# Mutating a minibinder against a Geobacteraceae protein-tyrosine-phosphatase

Target, a protein-tyrosine-phosphatase from Geobacteraceae (possibly one domain of it): MIHKLKALLHWGNRLLRNLADSVRYRLRADRCPPASPRNVVFVCKGNVCRSAYAEYFMRTLSSPDSLNVASCGLDVRRSDAAPPEARRVAARKGLDLDGHRSKSYEACDLGQADLILAMEFWQYRMLAEMLPHKQQSIRLLREYAPFPENLLCNISDPFGRSESTFERCFAQIERAVVPICRECTGNGRGMQ

Starting binder: MSKEEKLEIIRSERIRAQIKRYILQNELYYGDDEDMEEVIKKGIKALSKLIRELDELEKEVLN

Predicted complex (target, then binder):
């Protein structure tokens, strides 16, 4: 009883903070996202779960001739594989993450990217400060999700959580990536 | 070490400190670890001091 009440209050507080982040994102972000990007980079904290999955999923929807896709992390100390939970959930969805190794933002050519897709508002802020002349190119991935999902700006970190949390996170990423792939073709016929 | 090499190191270290501070600020903001709140606040203060020192050092090198 007390445990359920505390969990509900904690969930409500996290939702309010997420809503505040989402308002801040809308006030800061350029109103015109990049049109027809060709060089897309996904960014998260560690590049072992969210941005890795996003990269591999986008590759299944696109051709290298039309789209270059990469991913990296803001806080990567060494080259690590995706965790077992991420690899198992991805495999059930038809994606092989076993070959993925995390890459630092320093080894990622963010300067050449025309669309940089972060997962959380704090990552957006850091990227905007790091790359002050590319603010139009820096977007939160969740912005592209179908309404009303795109009213919140954050895709939460599934690391250290259950496999069902990874499944929800990866499904969330998929729903946001599909619209981007349609825009990369310029007319909604890029996916085969 | 050349002026340009010194600036590159200073700026790289500032970016890394700033990323770590953003991580801690986000953890504090969402209340994810209430037991570690004071440790997180001390870490944010230490990183803010380091960033100010790196900014001052950059000014010295640029002058």
């Amino acid at each position: 009883m007390i445990h359920k009440l505390k969990a509900l209050l904690h969930w409500g507080n996290r939702l309010l903070r997420n809503l505040a982040d989402s308002v801040r994102y809308r006030l800061r972000a350029d109103r015109c996202p990049p049109a027809s990007p060709r060089n897309v980079v996904f960014v998260c904290k560690g590049n072992v779960c969210r941005s890795a999955y996003a990269e591999y999923f986008m590759r299944t929807l696109s051709s290298p001739d039309s789209l270059n896709v990469a991913s990296c992390g803001l806080d990567v100390r060494r080259s690590d594989a995706a965790p077992p939970e991420a690899r198992r959930v991805a495999a059930r969805k038809g994606l092989d993450l076993d070959g993925h190794r995390s890459k630092s933002y320093e080894a990622c050519d963010l300067g050449q990217a025309d669309l940089i897709l972060a997962m959380e508002f704090w990552q957006y802020r850091m990227l905007a400060e790091m790359l002050p002349h590319k603010q139009q190119s820096i977007r939160l991935l969740r912005e592209y999700a179908p309404f009303p999902e795109n009213l919140l700006c954050n895709i939460s970190d599934p690391f250290g959580r259950s496999e069902s949390t990874f499944e929800r996170c990866f499904a969330q990423i998929e729903r946001a990536v599909v619209p981007i792939c349609r825009e990369c073709t310029g007319n909604g016929r890029g996916m085969q | 070490m050349s002026k340009e090499e010194k600036l590159e190191i200073i700026r790289s270290e500032r970016i890394r400190a700033q990323i770590k501070r953003y991580i801690l600020q986000n953890e504090l903001y969402y209340g994810d670890d209430e037991d570690m709140e004071e440790v997180i606040k001390k870490g944010i203060k230490a990183l803010s001091k380091l960033i100010r020192e790196l900014d001052e050092l950059e000014k010295e090198v640029l002058n």

All structures and binding effects here are computed predictions, not measurements.

## Step 1

The starting binder, the current lead, receives p.Gln18Leu, p.Tyr29Trp and p.Tyr30Thr in its first helix. Gln18 touches target Met126 and hydrogen-bonds to Glu129. Tyr29 hydrogen-bonds to target Arg24 and the Arg17 backbone. Tyr30 rests against target Arg14, Arg17 and Asn18, and hydrogen-bonds to Asp21 and Asn154.

These mutations are predicted to strongly disfavor binding. No reliable complex emerges, and their effects cannot be separated.

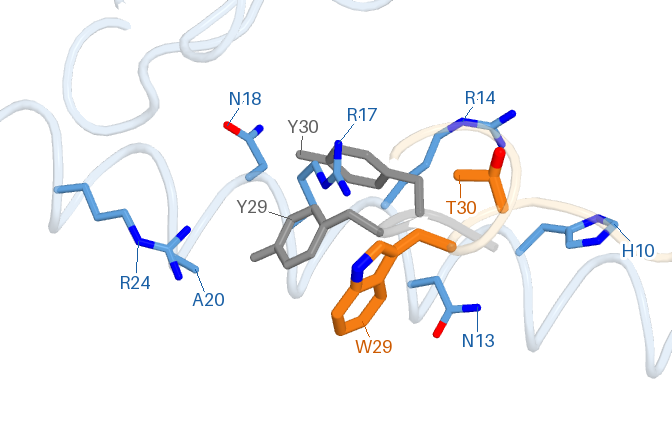
Mutations p.Tyr30Thr and p.Tyr29Trp near target Arg14, Arg17 and Arg24, with old side chains gray, new ones orange and target residues blue. Each close-up shows one of several predicted models, with close polar atoms joined by dashes; the text goes by what most predictions agree on, which may be fewer bonds.

## Step 2

Next come p.Arg16Asn, p.Ile23Ala and p.Tyr29Asp. Binder Arg16 forms a salt bridge with target Glu106, Ile23 contacts target Lys45, Asp75 and Trp122, and Tyr29 lies against target Arg17.

Predicted association is heavily disfavored relative to the current lead. The binding mode becomes uncertain; losing charge or nonpolar surface could each contribute.

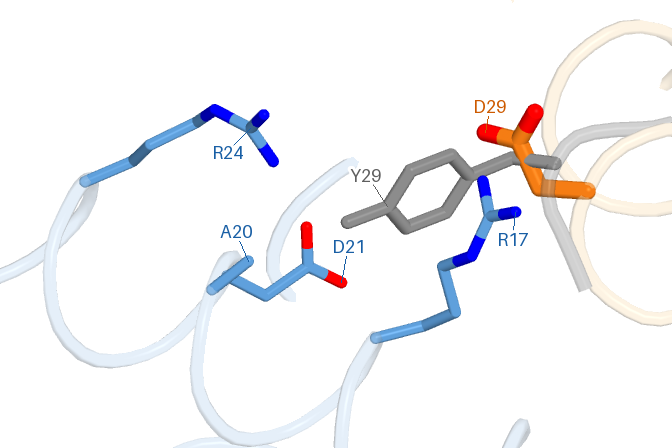
Mutation p.Tyr29Asp, overlaid on the lead's pose, near target Arg17, Asp21 and Arg24.

## Step 3

Here p.Arg16Asn accompanies p.Tyr22Ile and p.Asn26Glu. Binder Arg16 pairs with target Glu106, and Asn26 touches target Trp122. Tyr22 lies against target Trp122, Arg125, Met126 and Glu129, hydrogen-bonding to the last.

Carrying these, the binder is expected to attach far less firmly. It finds no dependable placement, and no single mutation can be blamed.

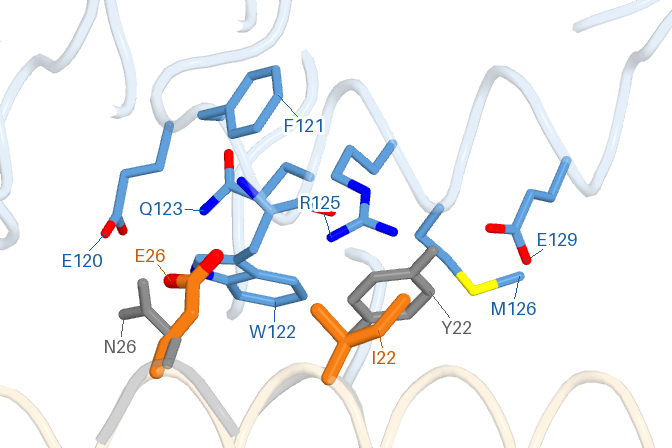
Mutations p.Tyr22Ile and p.Asn26Glu, overlaid on the lead's pose, near target Trp122, Arg125 and Glu129.

## Step 4

Alone, p.Tyr30Asp replaces the binder ring that lies against target Arg14, Arg17 and Asn18.

The modeled complex seems much more loosely bound, with no settled orientation. Nearby arginines might seem to invite an acid, but aspartate probably offers too little surface to their long side chains and may be repelled by target Asp21.

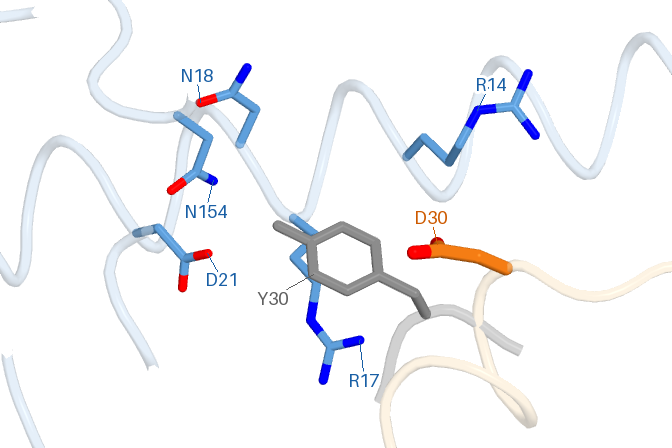
Mutation p.Tyr30Asp near target Arg14, Arg17 and Asp21.

## Step 5

This step combines p.Arg16Gln, p.Gln18Lys and p.Ile19Val. Binder Arg16 and Gln18 engage target Glu106 and Glu129 respectively, while Ile19 nestles among target Leu74, Tyr105 and Met126.

Together they are predicted to strongly disfavor binding. The interface is unresolved; a lost salt bridge or an underfilled hydrophobic patch might be responsible.

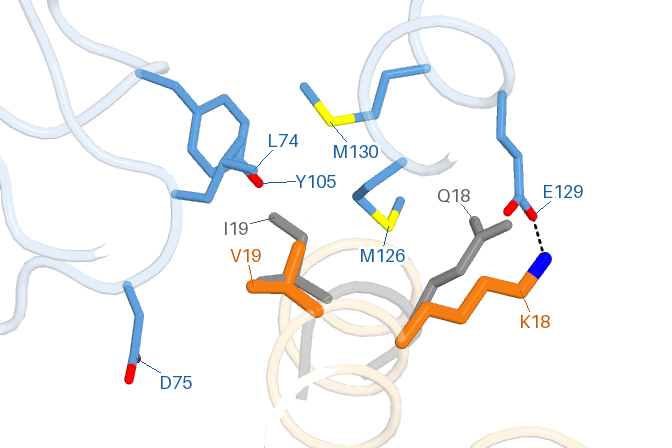
Mutations p.Ile19Val and p.Gln18Lys near target Leu74, Tyr105, Met126 and Glu129.

## Step 6

The binder receives p.Ile19Phe, p.Tyr30Leu and p.Asp32Gln. Ile19 occupies the target's Leu74 patch, Tyr30 lies along target Arg14 and Arg17, and Asp32, in a loop, forms a salt bridge with that Arg14.

Computed association falls far below the current lead's, without a credible arrangement. Crowding, the missing Tyr30 ring and the lost charge are all possible causes.

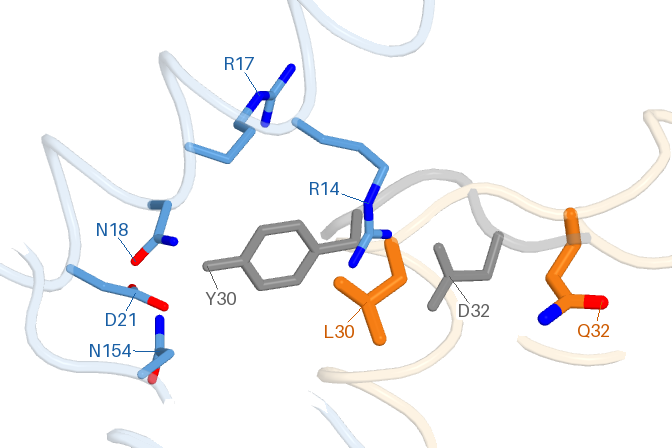
Mutations p.Tyr30Leu and p.Asp32Gln, overlaid on the lead's pose, near target Arg14 and Arg17.

## Step 7

Mutation p.Tyr29Arg replaces the binder tyrosine that lies against target Arg17 and hydrogen-bonds to its backbone and to Arg24.

The binder is expected to attach much less firmly. Arg29 gains a salt bridge with target Asp21 but sits close to the like charges of Arg17 and Arg24. Binder Tyr30 also loses target Asn18 and Asn154. Repulsion and this disturbance plausibly outweigh the new ion pair.

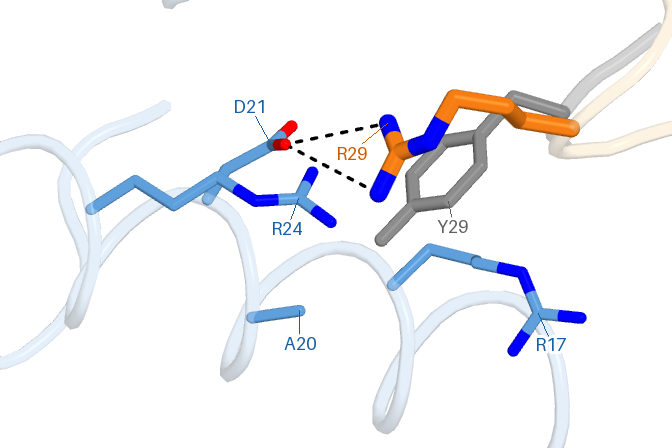
Mutation p.Tyr29Arg near target Arg17, Asp21 and Arg24.

## Step 8

Mutation p.Tyr22Gln removes the binder ring spanning target Trp122, Arg125, Met126 and Glu129.

The modeled complex seems more loosely bound. Gln22 still touches Trp122 and hydrogen-bonds to Arg125, but leaves Met126 and Glu129. Binder Gln18 loses target Met126, Asn26 loses Trp122, and Tyr29 loses its bond to the Arg17 backbone. In this setting, the new hydrogen bond apparently cannot compensate.

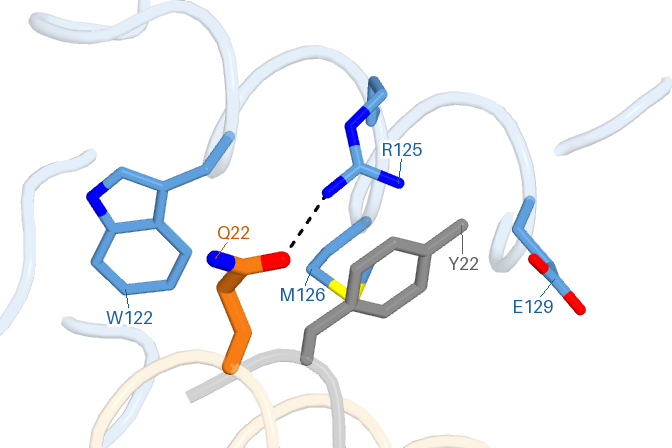
Mutation p.Tyr22Gln near target Trp122, Arg125, Met126 and Glu129.

## Step 9

Mutation p.Ile23Val trims one carbon from the binder side chain touching target Lys45, Asp75 and Trp122.

This is predicted to strongly disfavor binding, and no trustworthy complex forms. With its present neighbors, position 23 may need isoleucine's reach, although the contacts hardly explain so large an effect.

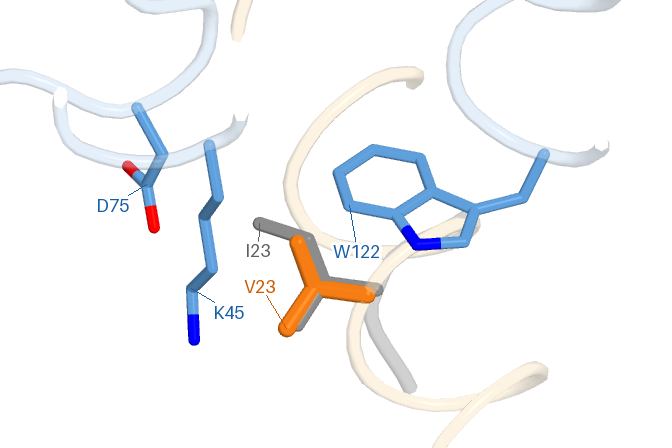
Mutation p.Ile23Val near target Lys45, Asp75 and Trp122.

## Step 10

Now p.Gln18Lys, p.Tyr22Gln and p.Ile23Val come together. Binder Gln18 and Tyr22 both contact target Met126 and Glu129, while Tyr22 and Ile23 share target Trp122.

Predicted association is favored over the current lead, and this variant takes its place. Lys18 forms a salt bridge with target Glu129. Gln22 touches target Trp122 and hydrogen-bonds to Arg125, while Val23 retains only Lys45 and Asp75.

Elsewhere, binder Ile15 shifts from target Tyr105 to Met126 and Glu129, Asn26 trades Trp122 for a hydrogen bond to Arg17, and Tyr29 releases the Arg17 backbone. The smaller side chains may let the helix reseat while lysine secures Glu129. Each mutation has appeared in a poorer variant, so the credit belongs to the combination.

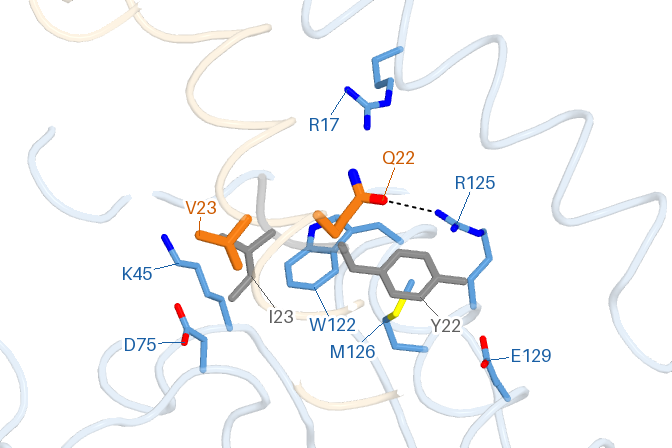
Mutations p.Tyr22Gln and p.Ile23Val near target Lys45, Asp75, Trp122 and Arg125.

## Step 11

In the new lead, p.Asn26Tyr replaces the binder asparagine that hydrogen-bonds to target Arg17.

Carrying it, the binder is expected to attach far less firmly. Tyr26 contacts target Trp122 but gives up Arg17, suggesting that a compact polar link suits this position better than aromatic bulk.

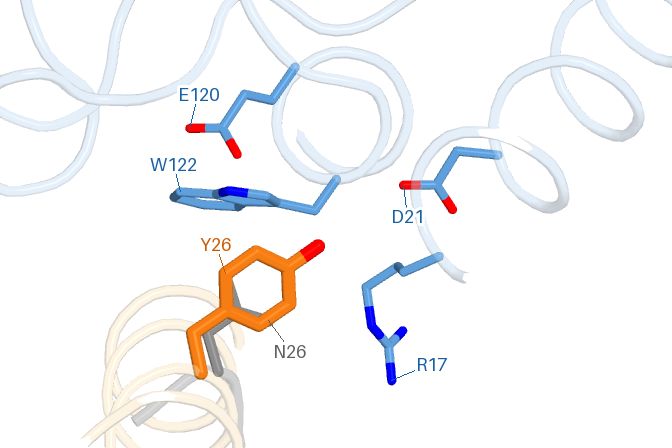
Mutation p.Asn26Tyr near target Arg17 and Trp122.

## Step 12

This step joins p.Arg16Asn, p.Lys20Tyr and p.Tyr29Glu. Binder Arg16 pairs with target Glu106, and Lys20 sits near the like-charged target Arg77. Tyr29 now touches target Asn13 and hydrogen-bonds to its backbone.

The modeled complex seems much more loosely bound and lacks a clear geometry. Any relief of repulsion at position 20 may be outweighed by losing Arg16 or Tyr29.

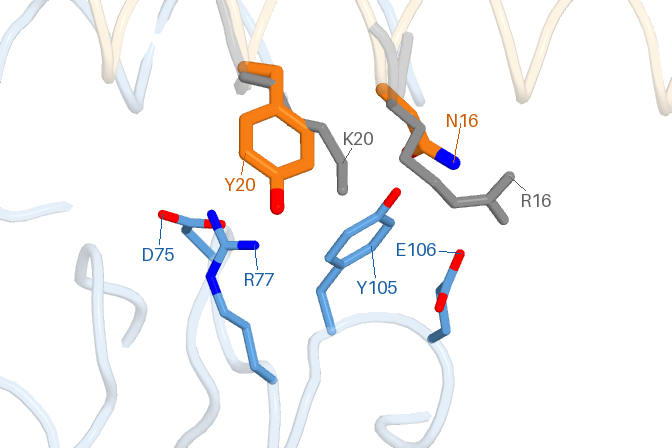
Mutations p.Lys20Tyr and p.Arg16Asn, overlaid on the lead's pose, near target Arg77 and Glu106.

## Step 13

Mutation p.Ile9Ala shortens a residue in the binder's first helix that has no persistent target contact.

It is predicted to favor binding and joins the current lead. Ala9 makes no steady contact either, so the interface offers no explanation. Alanine's high helix propensity could help indirectly.

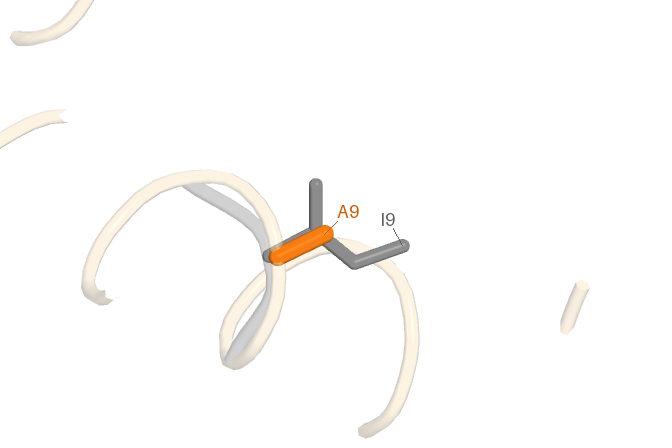
Mutation p.Ile9Ala, with no target residue close enough to draw.

## Step 14

Mutation p.Ile19Met alters the binder residue seated among target Leu74, Tyr105 and Met126.

Computed association is heavily disfavored relative to the current lead, with no reliable placement. Methionine is also hydrophobic, but its flexible, unbranched chain probably fits less well.

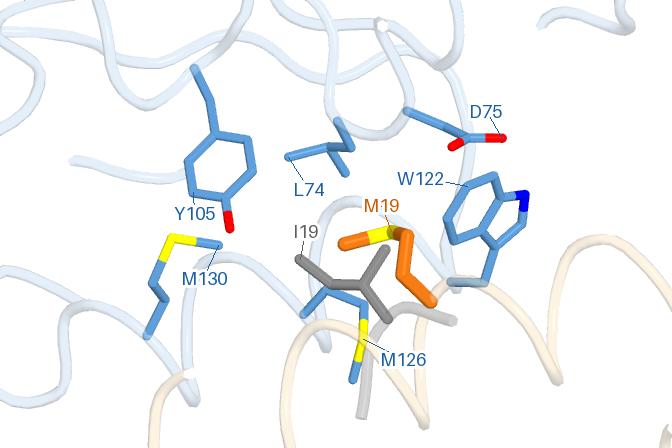
Mutation p.Ile19Met near target Leu74, Tyr105 and Met126.

## Step 15

Mutation p.Ile19Ala reduces the same binder isoleucine, against target Leu74, Tyr105 and Met126, to a methyl group.

The binder is expected to attach much less firmly, and its position becomes uncertain. Alanine likely leaves a gap. With the methionine, valine and phenylalanine variants, this suggests a preference for isoleucine's shape, though the latter two carried other mutations.

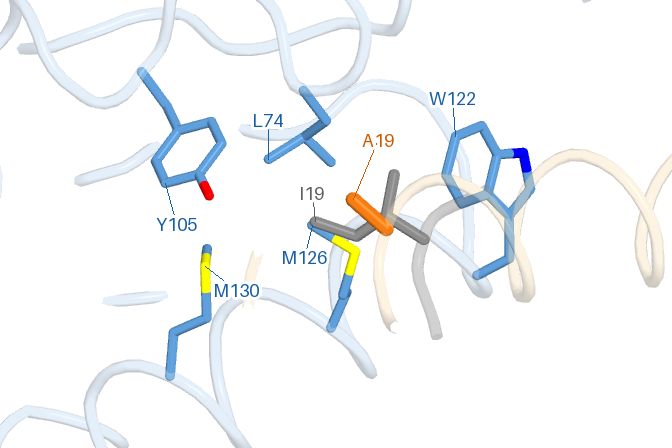
Mutation p.Ile19Ala near target Leu74, Tyr105 and Met126.

## Step 16

Mutation p.Asp32Glu lengthens the binder's loop aspartate, which now touches target His10.

The modeled complex seems about as tightly bound, and the lead keeps aspartate. Glu32 retains His10 and forms a salt bridge with target Arg14, while binder Gln22 loses its hydrogen bond to target Arg125. Gain and loss may cancel.

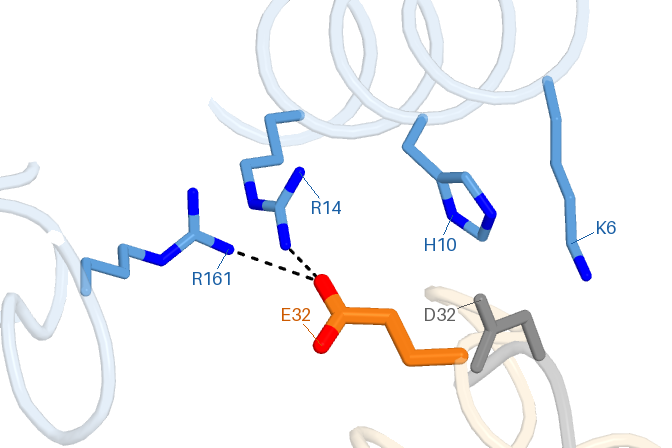
Mutation p.Asp32Glu near target His10 and Arg14.

## Step 17

Mutation p.Ile15Lys changes the binder residue resting against target Met126, Glu129 and Met130.

It is predicted to strongly disfavor binding, leaving no convincing complex. Although Glu129 offers an opposite charge, the methionines probably favor a nonpolar partner.

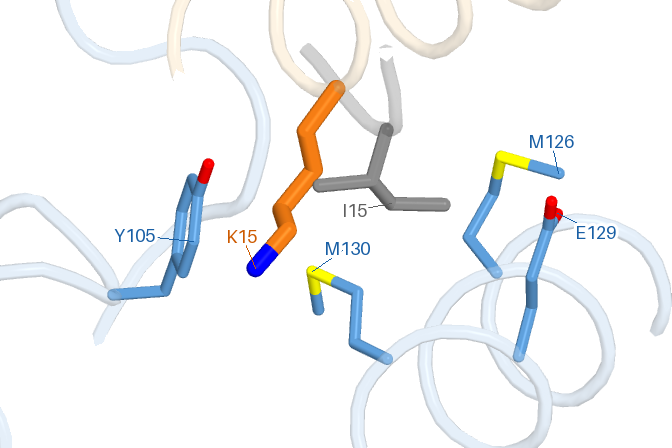
Mutation p.Ile15Lys near target Met126, Glu129 and Met130.

## Step 18

Mutation p.Tyr30Phe removes the hydroxyl from the binder ring lying against target Arg14 and Arg17.

Predicted association is roughly on par with the current lead, which keeps tyrosine. Phe30 contacts both arginines and also target Asn13. The ring, absent from the poorer aspartate, threonine and leucine variants, appears to matter more than the hydroxyl here.

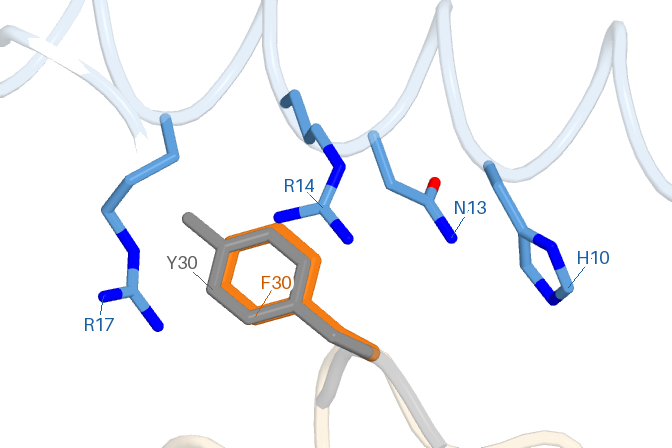
Mutation p.Tyr30Phe near target Asn13, Arg14 and Arg17.

## What the target wants from a binder

The best design comes from step 13 and carries p.Ile9Ala, p.Gln18Lys, p.Tyr22Gln and p.Ile23Val. Its interface is confidently modeled, and it is predicted to bind better than the starting binder.

Final binder: MSKEEKLEAIRSERIRAKIKRQVLQNELYYGDDEDMEEVIKKGIKALSKLIRELDELEKEVLN

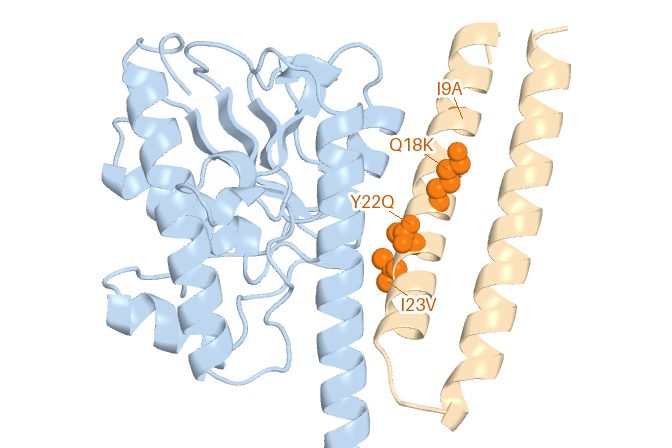
The final complex, with the target pale blue, the binder pale orange and side chains that differ from the start as orange spheres.

The predictions favor a helix with branched hydrophobic anchors: Ile15 against target Met126 and Met130, and Ile19 among target Leu74, Tyr105 and Met126. Beside them, binder Arg16 and Lys18 pair with target Glu106 and Glu129, although neither is tested alone. Lys18, Gln22 and Val23 are favored as a set, with Gln22 reaching target Trp122 and Arg125, and Val23 meeting Lys45 and Asp75.

Around target Asn13, Arg14 and Arg17, the models favor a small polar residue at binder position 26, tyrosine at 29 and an aromatic ring at 30. Either acid serves at 32, and alanine is preferred to isoleucine at 9, away from the interface.

The predictions argue against lysine at 15, methionine or alanine at 19, tyrosine at 26, arginine at 29, aspartate at 30, and introducing Gln22 or Val23 on its own.